Mutating a Minibinder Against a Perciform C-Type Lectin Domain

The binder covers a largely nonpolar surface on a C-type lectin domain-containing protein from Perciformes, the perch-like fishes. A helix rich in leucine and valine lies beside strands bearing aromatic side chains, and loops at the rim offer hydrogen-bonding partners.

The target sequence is: MESGLHFMVVLCLTSGLWTGANVNEYGKCCPPGWTLFYQNCYMFHYGEMSWADAEHFCTIIGGHLASLPTIEEYKLLRGGLQLVTGSNKNCWVGGYYAAKDGVWLWSDGSKFDFTGWGKGEPNNEATGNCMEINYKGQDYVNDTNCDQKKSFLCSKHL

The 64-residue starting binder is: SDEEMNRFILNALENAKKEGDPEMIRRVVRKFNDPEARAEYERQFGPGRGDQLRRFLRERYPDQ

Predicted starting complex, target first:
Amino acid sequence: MESGLHFMVVLCLTSGLWTGANVNEYGKCCPPGWTLFYQNCYMFHYGEMSWADAEHFCTIIGGHLASLPTIEEYKLLRGGLQLVTGSNKNCWVGGYYAAKDGVWLWSDGSKFDFTGWGKGEPNNEATGNCMEINYKGQDYVNDTNCDQKKSFLCSKHL
Amino acid sequence: SDEEMNRFILNALENAKKEGDPEMIRRVVRKFNDPEARAEYERQFGPGRGDQLRRFLRERYPDQ
């Protein structure tokens, strides 16, 4: 649907008149339902899934579970998520390790250089292979069991 | 920016409604009627942001 891409651009420009915030420095914008922070579009999904099912869902809609490029972006996203979900509702993001314990990767393939772990995290306990945010309502990230069902955050790079 | 965060929150609330929890909208809108909740948000995001978000949500969800 070539027309769908042009329609998305028109909607973005209309939204840009309202705020300007949904357009990046190259004139690109996020699709409806996604929000631009810096160079990435983000979408929160309330319905709960395992980490793997959540990653699959994000790929179906054109993204991945969100990487956290900077502490500033993490804090913005956590603040918004904490408001919507409350302090006791954790949320999947794209950090995981599968091939070697303690070697973290982002599911979107970007470089994992995140340093915003909570004190003593990651603890690399045998069952904690997947990354969550808003852990215990705190402003830090945690590793946990990938089979748990949680709400999640998708992202895509513009 | 304030507009990006407002949009993120709006999109998240609409997704919660779509995913079977329309009461989340009411909970968040009503939460921001509480000055203490606005003050907590303002400590993180700056002065005036709580009132701005409250007005934004009430404009979008006036019957909550």
């Amino acid at each position: 649907m070539e027309s769908g891409l042009h329609f998305m651009v028109v909607l973005c420009l209309t939204s840009g008149l309202w705020t300007g915030a949904n357009v990046n420095e190259y004139g690109k914008c996020c699709p409806p339902g996604w929000t631009l922070f810096y160079q990435n579009c983000y979408m929160f999904h309330y319905g709960e899934m395992s980490w793997a099912d959540a990653e699959h869902f994000c790929t179906i809609i054109g993204g991945h579970l969100a990487s956290l490029p900077t502490i500033e972006e993490y804090k913005l996203l956590r603040g918004g998520l904490q408001l919507v979900t409350g302090s006791n509702k954790n949320c999947w993001v794209g950090g995981y390790y599968a091939a070697k314990d303690g070697v973290w990767l982002w599911s979107d393939g970007s470089k994992f250089d995140f340093t915003g772990w909570g004190k003593g995290e990651p603890n690399n306990e045998a069952t904690g292979n997947c990354m969550e945010i808003n852990y215990k309502g705190q402003d830090y990230v945690n590793d946990t069991n990938c089979d748990q069902k949680k709400s999640f955050l998708c992202s895509k790079h513009l | 920016s304030d507009e990006e965060m407002n949009r993120f929150i709006l999109n998240a609330l609409e997704n919660a409604k779509k995913e079977g929890d329309p009461e989340m909208i009411r909970r968040v809108v009503r939460k921001f009627n509480d000055p203490e909740a606005r003050a907590e948000y303002e400590r993180q995001f700056g002065p005036g942001r709580g009132d701005q978000l409250r007005r934004f949500l009430r404009e979008r969800y006036p019957d909550q």

All structures here are models, and every statement about binding is a prediction from the computed interface, not a measurement.

The binder's first helix makes most of the contacts. Its Phe8 sits among the target's Phe37, Phe44, Leu77, Leu81 and Leu153, while its far end approaches the target's Tyr46. Mutations are always in the binder, and each mutant is compared with the baseline, the best design up to that point.

The first mutant combines Asn15 to Ser, Arg54 to Leu and Phe56 to Met, and is favored by the calculation. Ser15, in the first helix, keeps the hydrogen bond to the backbone of the target's Tyr46 but gives up packing against neighboring His45. Positions 54 and 56, in the fourth helix, have no lasting target contact before or after. A small hydroxyl side chain evidently suffices for the bond, though the gain cannot be assigned to one mutation. All three enter the baseline.

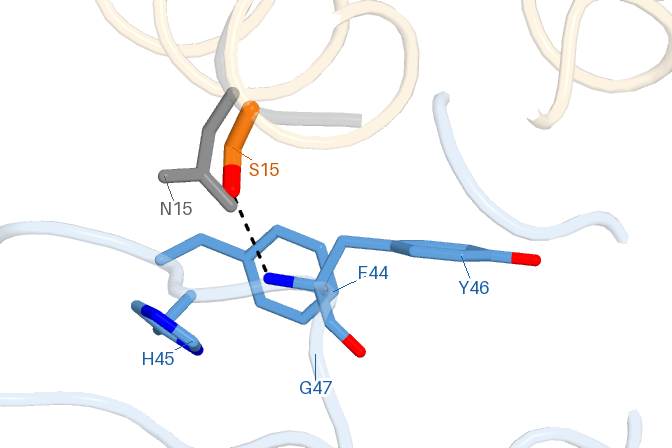
Asn15 to Ser near the target's His45 and Tyr46, with the old side chain gray, the new one orange and target residues blue. These views use one predicted model apiece and draw its polar contacts as dashes; the text goes by what most predictions agree on, which may be fewer bonds.

With Met24 to Pro, predicted binding is stronger. This second-helix position still touches the target's Tyr46 and Val84, but no longer Thr85. Binder Leu13 now reaches the target's Val84, and binder Arg27 bonds to that residue's backbone. The compact, rigid proline may let the helices settle differently against the target, and it is carried forward.

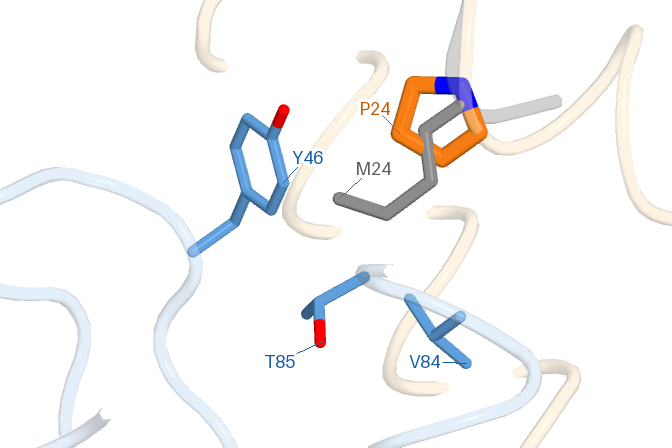
Met24 to Pro, with the target's Tyr46, Val84 and Thr85.

Arg60 to Lys leaves predicted binding essentially unchanged. Both side chains are positive, and neither engages the target consistently from the fourth helix. The baseline keeps arginine.

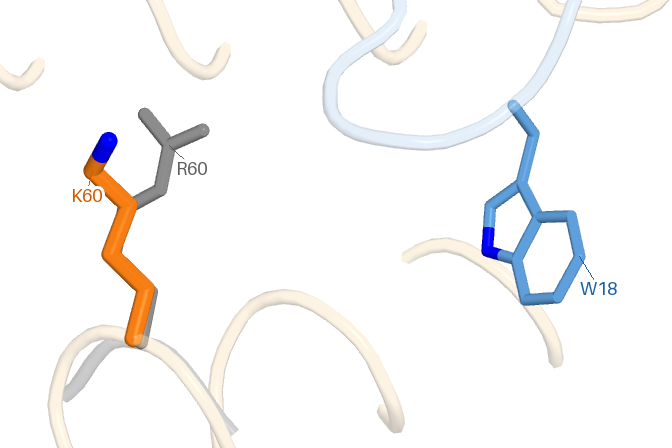
Arg60 to Lys, with the target's Trp18.

The calculation is likewise indifferent to Glu19 to Asn. At the end of the first helix, glutamate rests against the target's Tyr46 and Gly47, whereas the shorter, neutral asparagine reaches only Tyr46. Neither the charge nor the glycine contact seems important, and Glu19 stays.

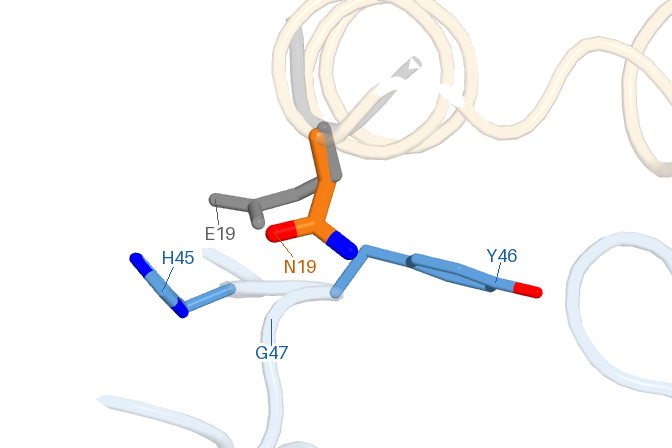
Glu19 to Asn beside the target's His45, Tyr46 and Gly47.

Arg60 to Glu is expected to make little difference to affinity. Even reversing the charge creates no persistent contact, consistent with a position outside the interface. The mutation is not retained.

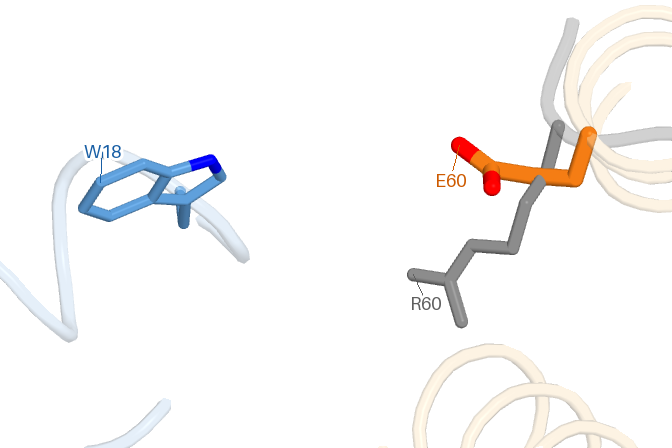
Arg60 to Glu, shown with the target's Trp18.

Together, Glu4 to Leu, Leu13 to Arg and Pro24 to Phe are strongly disfavored by the calculation. In the baseline, Glu4 touches the target's Thr35 and Phe37, and the other two residues meet its Val84. The mutant has no reliable docked arrangement, so its contacts cannot be read. A charge and a bulky ring near that valine are plausible liabilities, and the baseline stands.

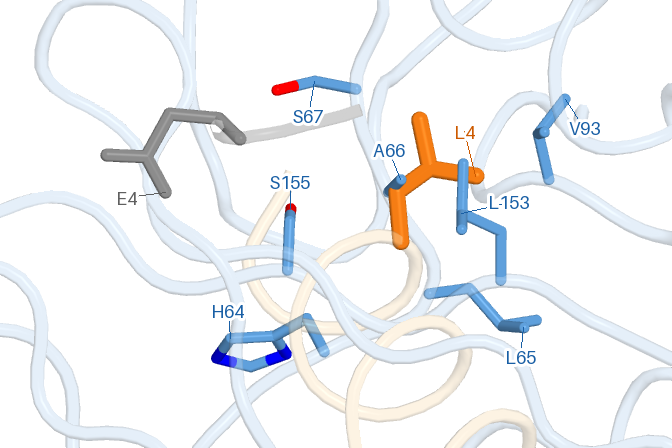
Glu4 to Leu, overlaid on the baseline pose, with target residues including His64, Leu65 and Leu153.

Leu10 to Ala has no appreciable effect on predicted binding. Although it lies in the first helix, neither side chain holds a target contact, which probably explains why trimming it costs nothing. Leucine remains.

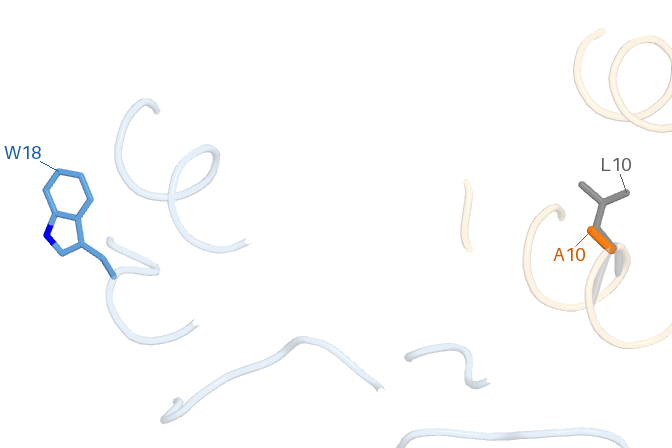
Leu10 to Ala, with the target's Trp18.

Pairing Arg7 to Gln with Ala16 to Tyr is expected to reduce affinity greatly. Baseline Arg7 hydrogen-bonds to the target's Asn22, and Ala16 lies against its Tyr46. The model cannot place the mutant with confidence. A large ring may not fit where a methyl group sat, although the two mutations are not separated. Both are discarded.

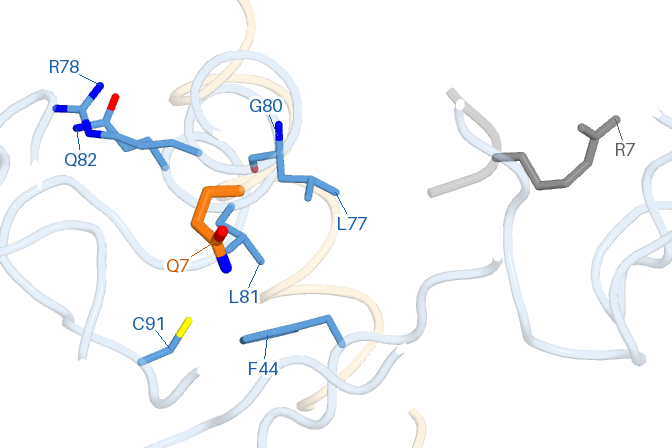
Arg7 to Gln, overlaid on the baseline pose, with target residues including Phe44, Leu77 and Leu81.

For Phe8 to Asp, Leu13 to Trp and Ser15 to Val, predicted binding is far weaker, and no dependable pose emerges. Aspartate would bring a charge into the target's hydrophobic pocket, tryptophan would add bulk at its Val84, and valine lacks a hydroxyl for bonding to its Tyr46 backbone. Any of these could contribute, and none is kept.

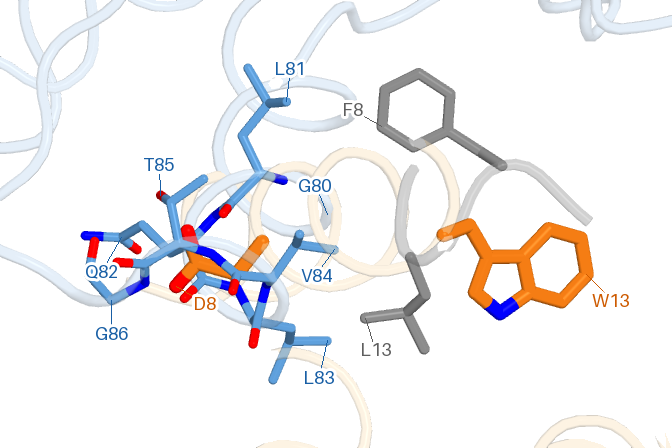
Phe8 to Asp and Leu13 to Trp, overlaid on the baseline pose, with the target's Gly80 through Gly86.

Glu4 to Ala with Met56 to Leu is expected to enhance affinity. Near the start of the first helix, Ala4 retains contact with the target's Phe37 and releases Thr35, to which binder Phe8 gains a hydrogen bond involving the backbone. Position 56 remains off the interface. Alanine suits a helix and removes a charge beside an aromatic ring, but either mutation could be responsible. This pair joins the baseline.

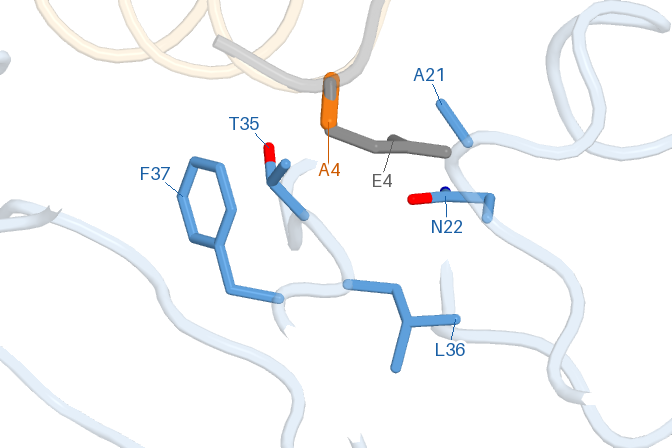
Glu4 to Ala near the target's Thr35, Leu36 and Phe37.

Glu3 to Asp is neutral in the calculation. This loop residue trades packing on the target's Thr19 for a glancing contact with Ala21, and binder Arg7 loses its bond to the target's Asn22. These rim contacts appear dispensable, and the baseline is unchanged.

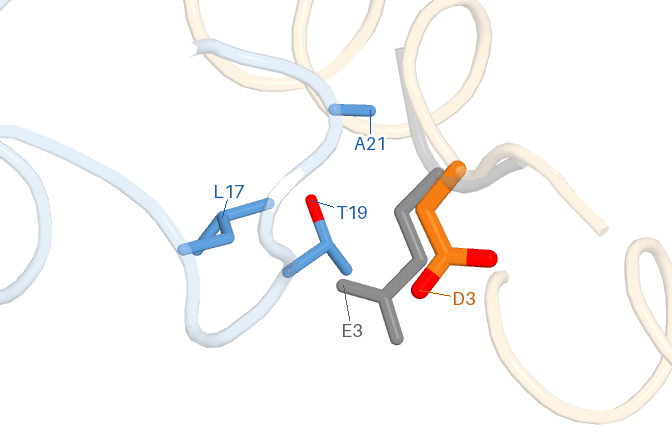
Glu3 to Asp, with the target's Leu17, Thr19 and Ala21.

Predicted binding falls sharply with Met5 to Phe, Asn11 to Asp and Ser15 to Glu. Phe5 preserves methionine's contacts with the target's Phe37, Leu76 and Gly80. Asp11, however, keeps only the bond to the target's Thr35, losing that to the Gly33 backbone, and Glu15 no longer bonds to the target's Tyr46. Carboxylates cannot donate hydrogen bonds to backbone carbonyls, which may explain both losses. The mutant is set aside.

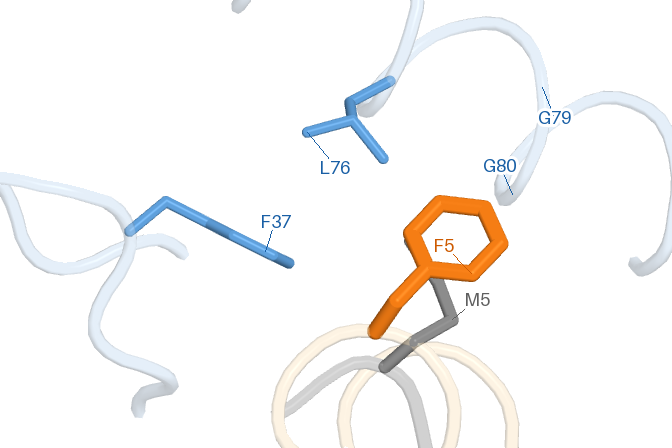
Met5 to Phe, with the target's Phe37, Leu76, Gly79 and Gly80.

The calculation heavily disfavors Ala16 to His combined with Phe45 to Ile. His16 touches the target's Phe44 as well as Tyr46, but binder Pro24 loses its hold on the target's Tyr46 and Val84. In the third helix, Ile45 gives up phenylalanine's contact with the target's Leu76. Crowding at one site and lost packing at the other may both matter, and neither mutation is adopted.

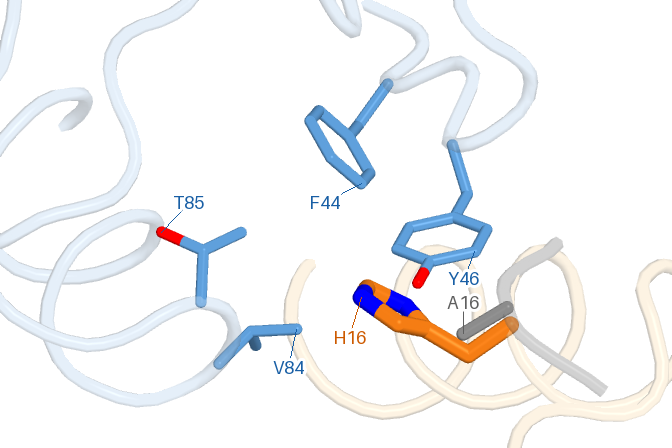
Ala16 to His among the target's Phe44, Tyr46, Val84 and Thr85.

Arg7 to Ser with Ala16 to Val leaves expected affinity about level. Ser7 hydrogen-bonds to the target's Thr35 instead of Asn22, and Val16 still meets its Tyr46. Position 16 thus seems to accept modest growth, whereas both mutants with a ring there fare poorly. The baseline holds.

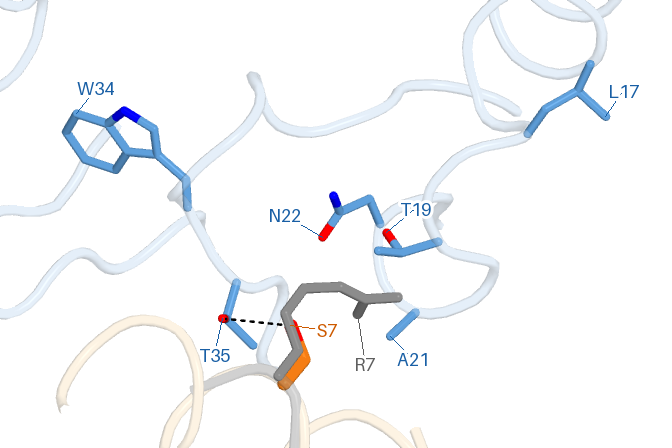
Arg7 to Ser, with target residues including Asn22, Trp34 and Thr35.

Ser15 to Asn, Pro24 to Met and Phe45 to Tyr give weaker predicted binding. The first two restore starting residues, with Asn15 again touching the target's His45 and Met24 keeping proline's partners. Tyr45 shifts from the target's Leu76 to Leu83, and binder Phe8 loses the target's Leu81. The result agrees with the earlier preference for proline without isolating it, and the mutant is dropped.

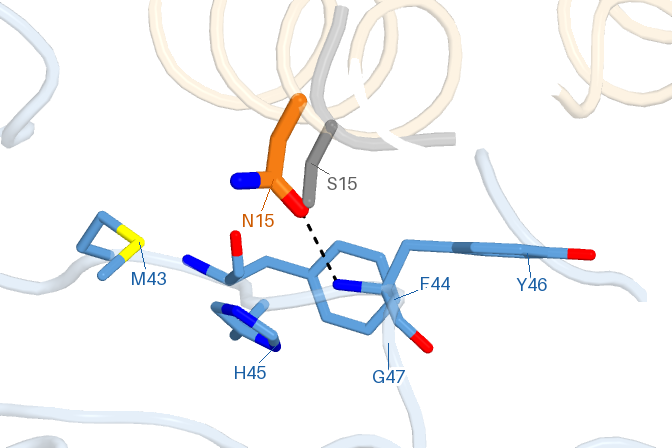
Ser15 to Asn beside the target's Phe44, His45 and Tyr46.

Phe8 to Leu scarcely alters predicted binding. Leucine keeps the target's Thr35 and Leu81 and adds Tyr42, but loses much of the pocket, including Phe37 and Phe44. The contacts do not explain so mild an effect, though hydrophobic character may matter more than the ring. Phenylalanine is retained.

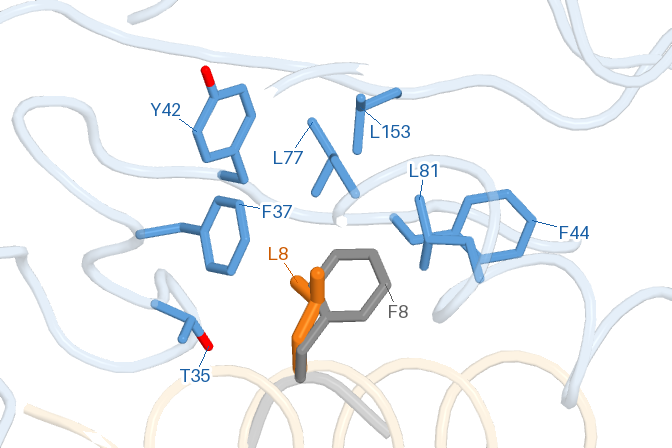
Phe8 to Leu, with target residues including Phe37, Tyr42, Phe44 and Leu81.

A large drop in affinity is predicted for Met5 to Arg, Glu19 to Lys and Val28 to Leu. No trustworthy pose is found. Arginine would put a charge against the target's Phe37 and Leu76, lysine reverses the charge near its Tyr46, and leucine enlarges a second-helix residue that only grazes its Leu83 and Val84. The cause is unresolved, and the baseline is kept.

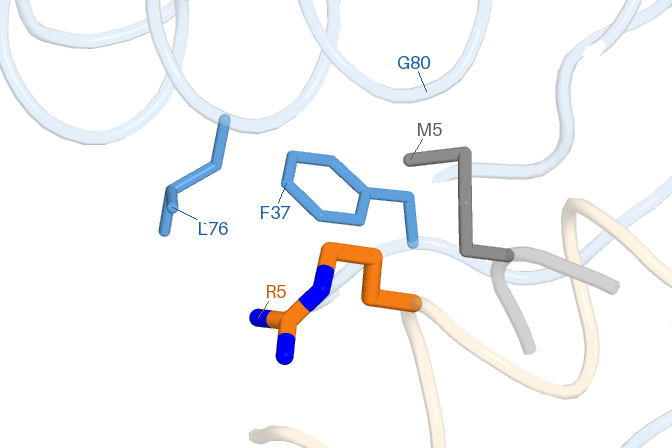
Met5 to Arg, with the target's Phe37, Leu76 and Gly80.

The best design overall carries Ala4, Ser15, Pro24, Leu54 and Leu56. Its interface is modeled with confidence, and its predicted binding is far stronger than that of the starting binder.

Its sequence is: SDEAMNRFILNALESAKKEGDPEPIRRVVRKFNDPEARAEYERQFGPGRGDQLLRLLRERYPDQ

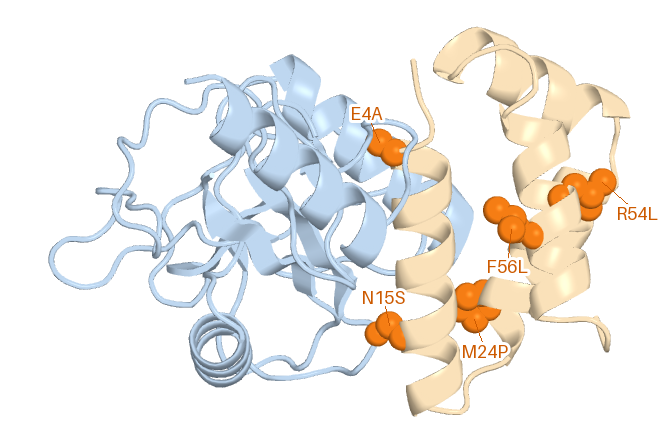
The final complex, with the target pale blue, the binder pale orange and side chains that differ from the start as orange spheres.

For this target, the predictions favor a hydrophobic center with neutral hydrogen-bonding groups beside it. Binder Met5 and Phe45 cover the target's Leu76, phenylalanine or leucine at position 8 occupies the pocket, and binder Ile9, Ala12 and Leu13 surround the target's Val84. Asn11 and Ser15 of the binder reach the target backbone at Gly33 and Tyr46. Compact residues suit binder positions 4, 16 and 24, with the clearest evidence for Pro24, while positions 3, 7, 10, 19 and 60 tolerate some change. The features to avoid, all inferred from combined mutations, are charges at binder positions 5, 8 and 13, acids at 11 and 15, and aromatic rings at 13, 16 and 24.